The target is a peptidylprolyl isomerase from Chryseobacterium, possibly one domain of it: MKKIFLILSVLPAPFFFSQKKPAPKPETKKESISSDTKPALQLTKEEIDLYNGNFLKFINALKASDRKGMEALLSERAKKMVTDVVFQKLAADIDTGKTFEIIKSGDKPFIDGSRLPMIQYKYADDKAAEPAKVITAVFDKDGKIMGIKPYKTVK

The starting design is a 67-residue minibinder: NIDYSKFSDESKERLKKLRKLAKEFGHKDKSLKELAFFMQIDLSMDEEESEDKKDLMKIIKEILNAN

Predicted starting complex, target first:
């Protein structure tokens, strides 16, 4: 009972970051796509552009409190799971006025043998070596959103 | 649609916990397969491994494979 609820809230404790360094990495791999071979965990640039574009549209709809706009970007299955409480939590936990930077992307295998695209973000103005907050989005193959989960990282 | 007689007593306890959690989030009427599908996605977005996550993934796998 409580264990299942705790899993949903298992965000790690915050990390302390070192002052010493984060030399801003010039954008070596901002849209960092290693897609010349399509290994099981990599997305093409075209796939990332589609998924990222839909994520940003969702963020803009969230900023505007546009419930129908947000629902239009969700997969049909995800629409059936979303409640007003979920939208309110996303609005509270995501700073929609900030710019997002992709830090990780790939196809994730799931228990049923399916694979779904995933993109992970940080706020672009977060200069720490380890970002303080990460937002993870999972999509279907058509680019609709299956889930979004913001969480604080452990430092 | 899920045949409970095929689950061990340990797995039946996990099912009860999953149903209770689903009720708390307003999903009391969702099928176990739909709940398990979205729970696997939610848990995959966490990078941290825990004993509770592993335990929950066991029942999720049983539900999703119960076709």
């Amino acid at each position: 009972m409580k264990k299942i609820f705790l899993i949903l809230s298992v965000l790690p404790a915050p990390f302390f970051f070192s002052q010493k360094k984060p030399a801003p990495k010039p954008e070596t791999k901002k849209e960092s796509i290693s897609s010349d071979t399509k290994p099981a965990l990599q997305l093409t640039k075209e796939e990332i552009d589609l998924y990222n574009g839909n994520f940003l549209k969702f963020i803009n709809a969230l900023k505007a409190s546009d419930r129908k706009g947000m629902e239009a970007l969700l997969s049909e299955r995800a629409k059936k799971m979303v409640t007003d409480v979920v939208f309110q939590k996303l609005a509270a936990d995501i700073d929609t006025g900030k710019t997002f930077e992709i830090i990780k992307s790939g196809d994730k295998p799931f228990i049923d043998g399916s694979r779904l695209p995933m993109i992970q973000y940080k706020y672009a103005d977060d200069k720490a070596a380890e970002p303080a907050k990460v937002i993870t989005a999972v999509f279907d193959k058509d680019g609709k959103i299956m889930g979004i989960k913001p969480y604080k990282t452990v430092k | 649609n899920i045949d409970y007689s095929k689950f061990s007593d340990e797995s039946k306890e996990r099912l009860k916990k999953l149903r209770k959690l689903a009720k708390e989030f307003g999903h009391k009427d969702k099928s176990l397969k739909e709940l398990a599908f979205f729970m696997q996605i939610d848990l995959s977005m966490d990078e941290e491994e825990s004993e509770d996550k592993k335990d929950l993934m066991k029942i999720i796998k049983e539900i999703l494979n119960a076709n």

The binder's second helix lies across a hydrophobic patch formed by target F110, L116, V138 and M146, flanked by target R77 and K149. The preceding binder loop meets target M81. All structures and outcomes here are computed, not measured. Each mutant is compared with its parent, the best design so far, and substitutions always refer to the binder.

## Mutant 1

What does L21Y+F37E+D52F do to the starting design?

Prediction: It ranks far worse, with no reliable binding pose. Binder F37 rested against target R77 and M146, binder D52 touched target I7, and binder L21 had no steady contact. Glutamate may be a poor substitute for the ring's packing, but the three effects cannot be separated.

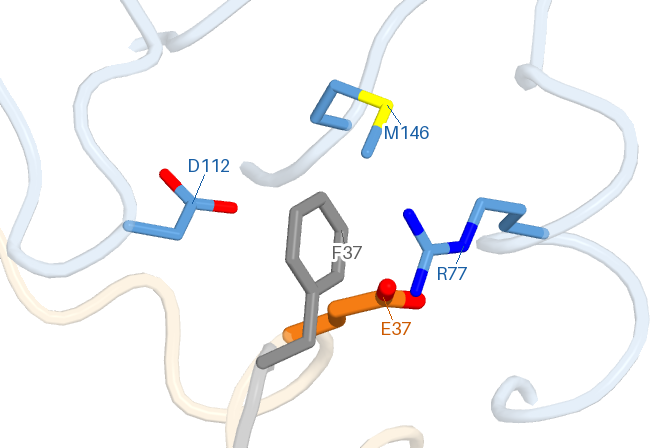
F37E, overlaid on the parent's pose near target R77, D112 and M146, with the old side chain gray, the new one orange and target residues blue. These views use one predicted model apiece and draw its polar contacts as dashes; the discussion ignores those that don't recur across predictions.

## Mutant 2

How do three alanines, R14A+Q40A+I41A, fare?

Prediction: The mutant comes out behind and cannot be placed confidently. In helix 2, Q40 hydrogen-bonded to the backbone of target I111 and I41 covered the hydrophobic patch, while binder R14 had no steady contact. Alanine is probably too short for either helix 2 role.

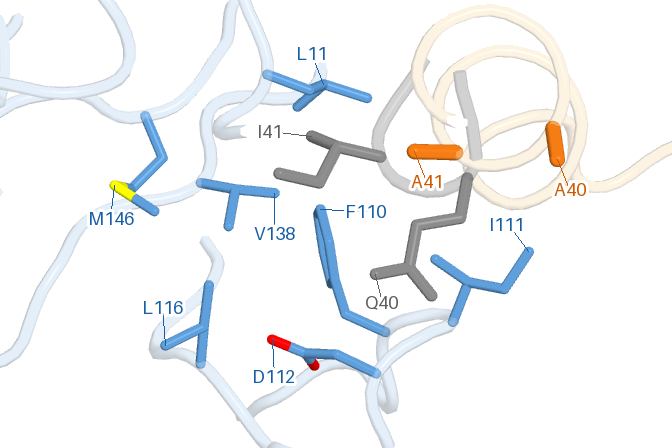
Q40A and I41A beside target F110, I111, L116, V138 and M146.

## Mutant 3

What follows from H27K+I41S+L56V?

Prediction: It falls far behind, and no dependable pose emerges. Binder H27 held target M81 through packing and a hydrogen bond, whereas binder L56 only grazed the target. Putting a small, polar serine where I41 met the hydrophobic patch is a plausible cause, though not an isolated one.

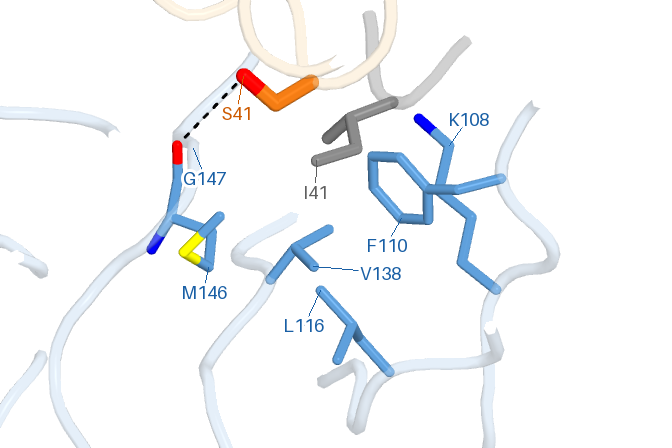
I41S with target F110, L116, V138 and M146.

## Mutant 4

How does D42Y, in helix 2, compare?

Prediction: It ranks better and becomes the parent. Tyrosine gives up the salt bridge to target K149 but still packs against it and gains a backbone hydrogen bond. The pose shifts, adding backbone hydrogen bonds from binder F25 and M45 to target T83 and T136, respectively. The ring may suit the lysine's long hydrocarbon stem, or the benefit may come from the repositioning.

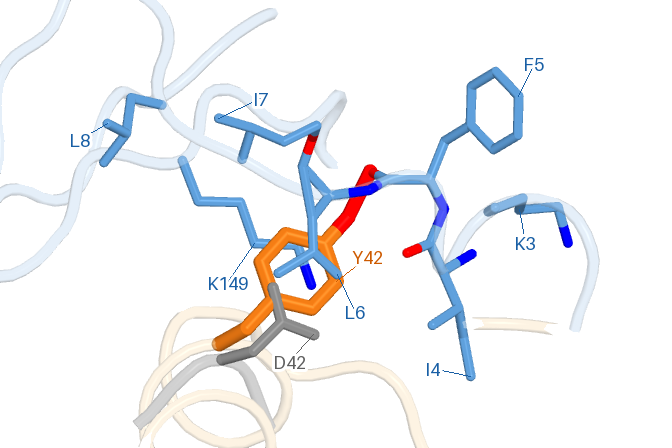
D42Y near target K149, I4, F5 and I7.

## Mutant 5

What happens with G26Y+Q40M+D46T?

Prediction: It comes out ahead, and all three substitutions carry forward. In a shifted pose, binder Y26 lies against target M81 and V82. Binder M40 trades glutamine's hydrogen bonds for packing along target F110, I111 and D112, and binder T46 replaces a salt bridge to target K149 with packing. Broader nonpolar contact may explain the gain, but no single substitution can claim it.

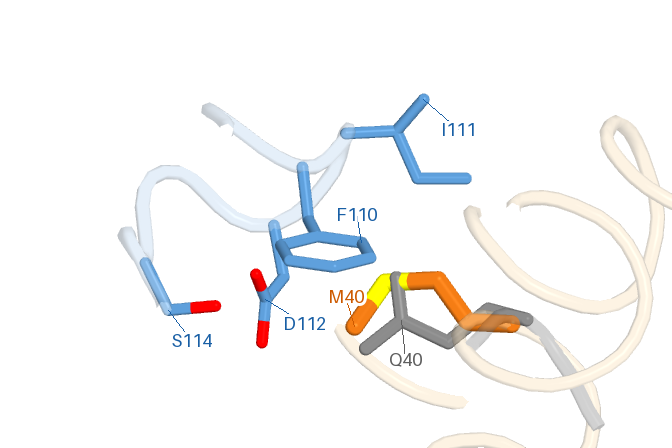
Q40M beside target F110, I111 and D112.

## Mutant 6

Where does I41E+E47L+E48L rank?

Prediction: Far worse, with no trustworthy pose. In the loop after helix 2, E47 had a salt bridge to target K104, and binder E48 had no steady partner. Burying a charge where binder I41 met the hydrophobic patch is likely costly, and losing the bridge may add to that.

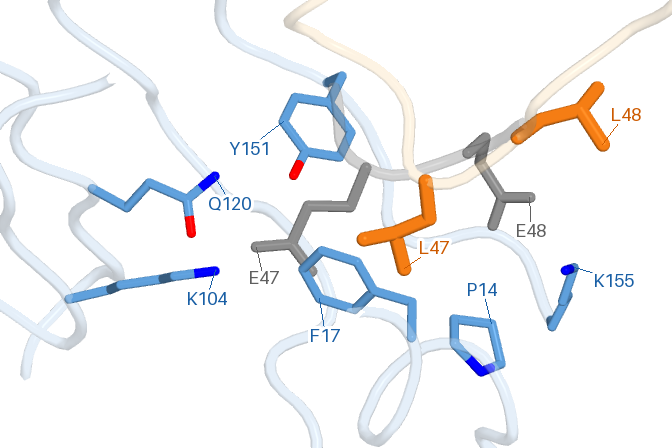
E47L and E48L, overlaid on the parent's pose near target K104, Q120 and Y151.

## Mutant 7

What does F25V do at the end of helix 1?

Prediction: The design ranks worse. Phenylalanine packed against target V86 and K89 while its backbone bonded to target T83. Valine only brushes V86, and neighbouring backbone bonds to the target disappear, suggesting that the large ring helps seat this segment.

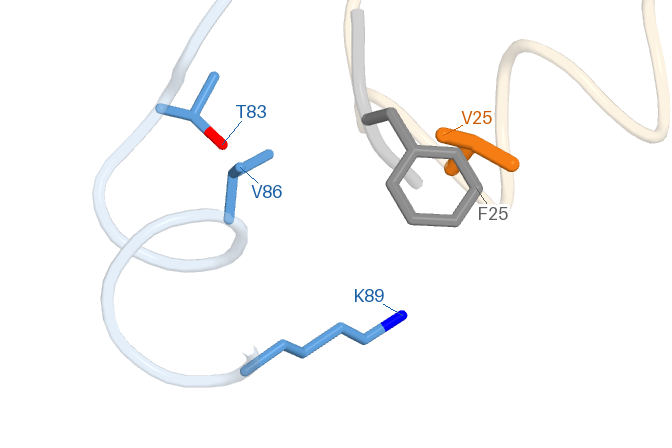
F25V with target T83, V86 and K89.

## Mutant 8

How does Y26V+M40N+E48W turn out?

Prediction: It lands far behind the parent. Binder V26 keeps target M81 but loses V82, and binder N40 retains only target I111 of methionine's three partners. Binder W48 finds target L11, which apparently does not make up for the reduced packing elsewhere.

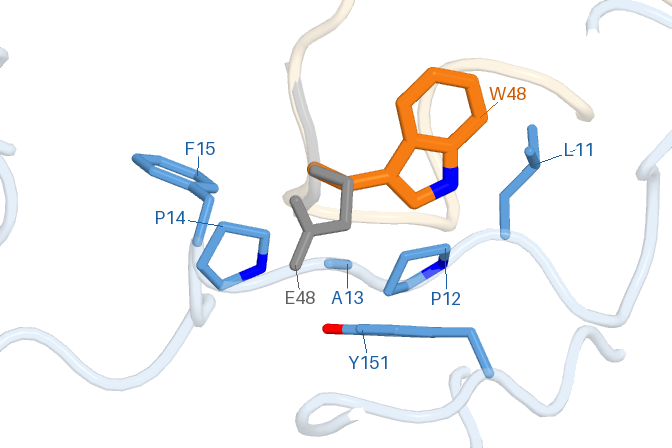
E48W near target L11, P14 and Y151, with the parent overlaid on the new pose.

## Mutant 9

What comes of adding a hydroxyl through F38Y?

Prediction: It comes out behind. This helix 2 ring still meets target R77, A78, M81 and M146, and now hydrogen-bonds to the backbone of the first two. However, the pose shifts and binder I41 loses target L116. Accommodating the hydroxyl may cost more than its bonds return.

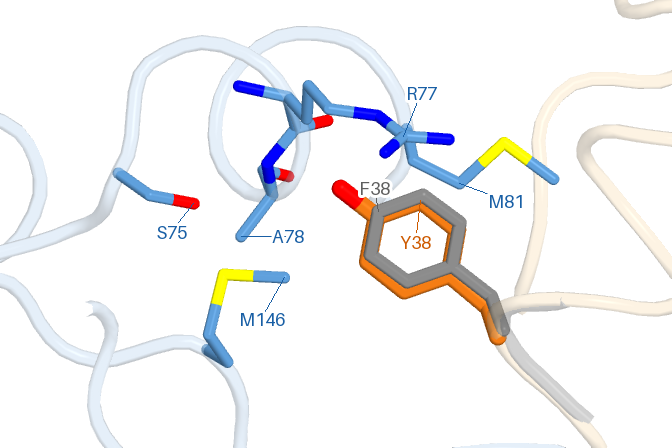
F38Y among target R77, A78, M81 and M146, with the parent overlaid on the new pose.

## Mutant 10

What is the effect of E48Y?

Prediction: The two designs are about level, so the parent stays. This loop position had no steady contact, and tyrosine now leans on target Y151. An extra contact at the rim seems to add little.

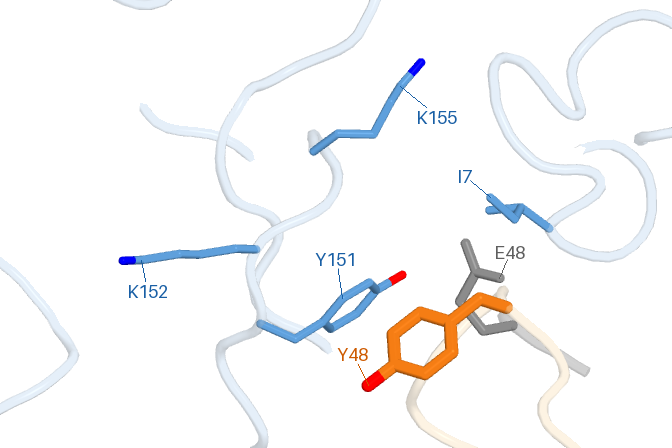
E48Y near target Y151, K152 and K155.

## Mutant 11

How does Y26H fare in the loop before helix 2?

Prediction: It ranks worse. Histidine touches target T83 and V85 instead of M81 and V82, and binder E24 and F25 lose their backbone bonds to target T83. The cost may lie in losing those bonds without replacement.

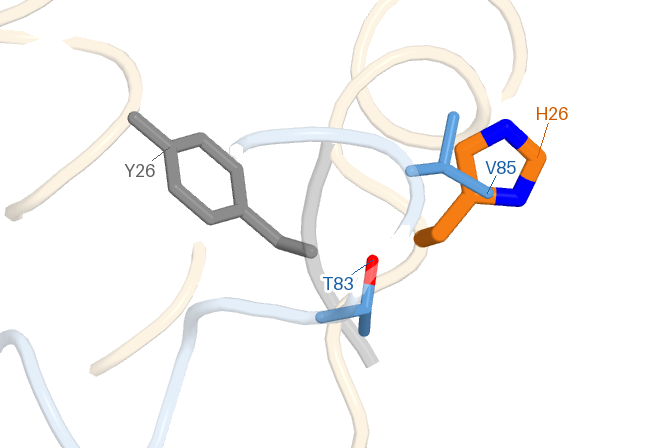
Y26H beside target T83 and V85, with the parent overlaid on the new pose.

## Mutant 12

What if T46E makes this loop position acidic again?

Prediction: The ranking is essentially unchanged, and threonine is kept. Glutamate forms a salt bridge with target K149 and still touches target Y151. Charge pairing here appears to offer no advantage over packing.

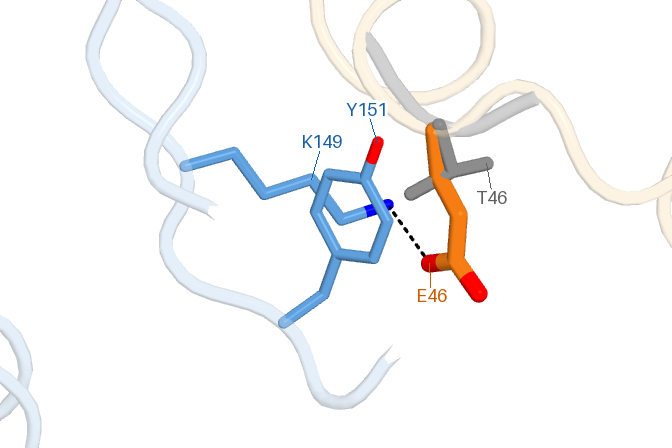
T46E with target K149 and Y151.

## Mutant 13

Where does H27Q+Y42V+S44M leave the design?

Prediction: Far behind, without a reliable pose. Binder H27 gripped target M81 through T83, binder Y42 engaged target K149, and binder S44 sat against target F110. Losing two rings could matter, as could crowding from methionine, but the cause is unresolved.

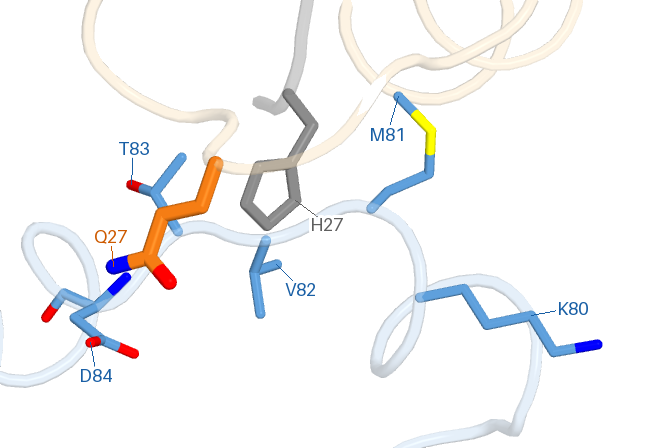
H27Q, overlaid on the parent's pose near target M81, V82 and T83.

## Mutant 14

What results from Y26G+H27F+A66S?

Prediction: It ranks better and is the new parent. The loop rearranges its contacts: binder G26 and K28 pair backbone to backbone with target T83 and M81, taking over from binder positions 25 and 27. Binder F27 packs against target V86, while binder S66 makes no steady contact. Glycine's flexibility may let the loop settle while phenylalanine finds a nonpolar partner, though neither is tested alone.

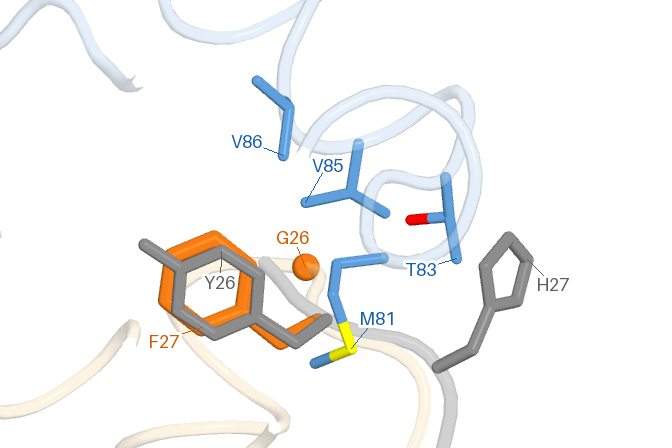
Y26G and H27F near target M81, T83 and V86, with the parent overlaid on the new pose.

## Mutant 15

How does helix 2 respond to E34D+Y42E+M45L?

Prediction: The mutant comes out behind. Binder D34 keeps the salt bridge to target R77, and binder E42 gains one to target K149. Binder L45, however, loses methionine's contacts with target T136 and G147, and binder I41 leaves target V138. Branched leucine may fit this strand surface less well than flexible methionine.

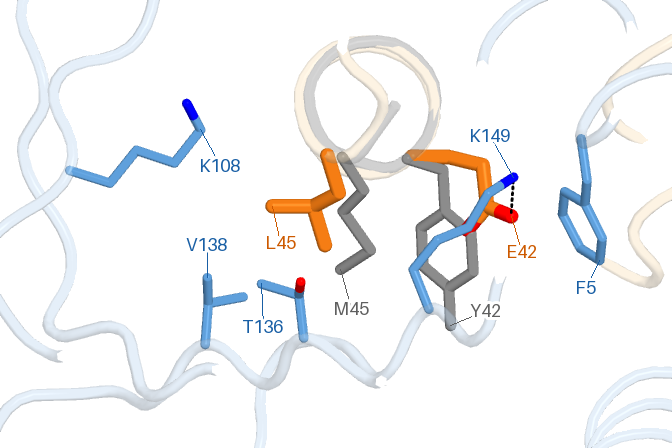
M45L and Y42E near target T136, V138 and K149, with the parent overlaid on the new pose.

## Mutant 16

What about E34H+M40Q+I41T?

Prediction: It ranks far worse. Binder H34 loses the salt bridge to target R77, and the smaller, more polar T41 no longer reaches target L116 or M146. Binder Q40 regains a hydrogen bond to the backbone of target I111, seemingly too little to compensate.

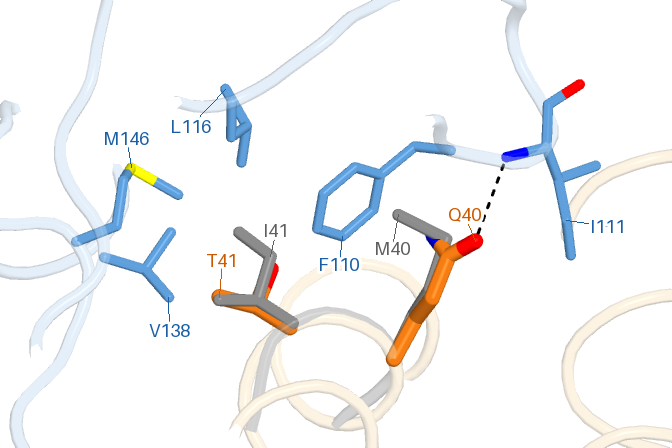
I41T and M40Q near target F110, I111, L116 and M146, with the parent overlaid on the new pose.

## Mutant 17

How does K28Y+M40L+I41V compare?

Prediction: It trails the parent by a wide margin. Binder V41 misses target L116 and M146, and binder L40 loses target D112. The pose shifts, binder Y28 has no steady contact, and the backbone pairings at binder positions 26 and 28 disappear. Position 41 may need reach as well as hydrophobicity, although the loop changes could also be responsible.

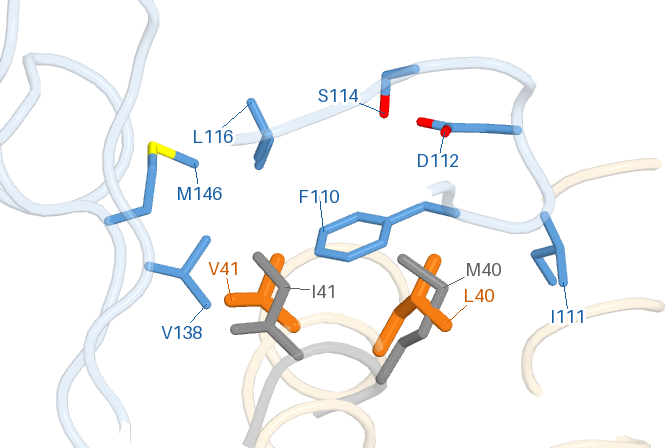
I41V and M40L with target F110, D112, L116, V138 and M146.

## Mutant 18

What does E34V+L35I+F38Y produce?

Prediction: A design that ranks far worse. Binder V34 cannot form the salt bridge to target R77, binder I35 loses target M81, and binder Y38 keeps only M81 of its former target partners. The backbone pairings at binder G26 and K28 also go, suggesting that this end of helix 2 helps position the loop.

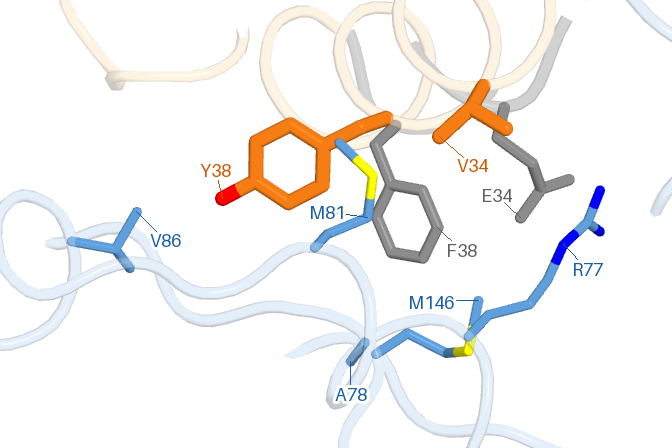
F38Y and E34V beside target R77, A78, M81 and M146.

## What this target wants

The best design is mutant 14, which carries H27F+Q40M+D42Y+D46T+A66S relative to the start and comes out far ahead of it in the prediction: NIDYSKFSDESKERLKKLRKLAKEFGFKDKSLKELAFFMMIYLSMTEEESEDKKDLMKIIKEILNSN

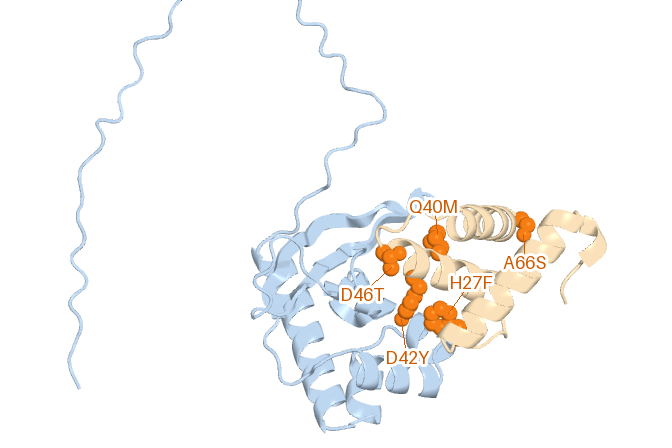
The final complex, with the target pale blue, the binder pale orange and side chains that differ from the start as orange spheres.

The predictions favor a largely hydrophobic face on binder helix 2. At its centre, I41 spans target F110, L116, V138 and M146. Every mutant replacing it ranks worse, though always alongside other substitutions. Phenylalanines at binder 37 and 38 cover target R77 and M146, with an acidic residue at binder 34 pairing with that arginine. Flexible methionines at binder 40 and 45 lie along target F110 to D112 and around target V138, respectively, and tyrosine at binder 42 is preferred to aspartate beside target K149.

Ahead of that helix, the favored design pairs its loop backbone with target M81 and T83, using binder G26 and K28, and sets binder F27 against target V86.

The predictions argue against shrinking or charging binder position 41, adding a hydroxyl at 38, trading the ring at 25 for valine, or disrupting the loop's backbone bonds. Extra rim contacts and salt bridges to target K149 bring no evident gain in predicted binding.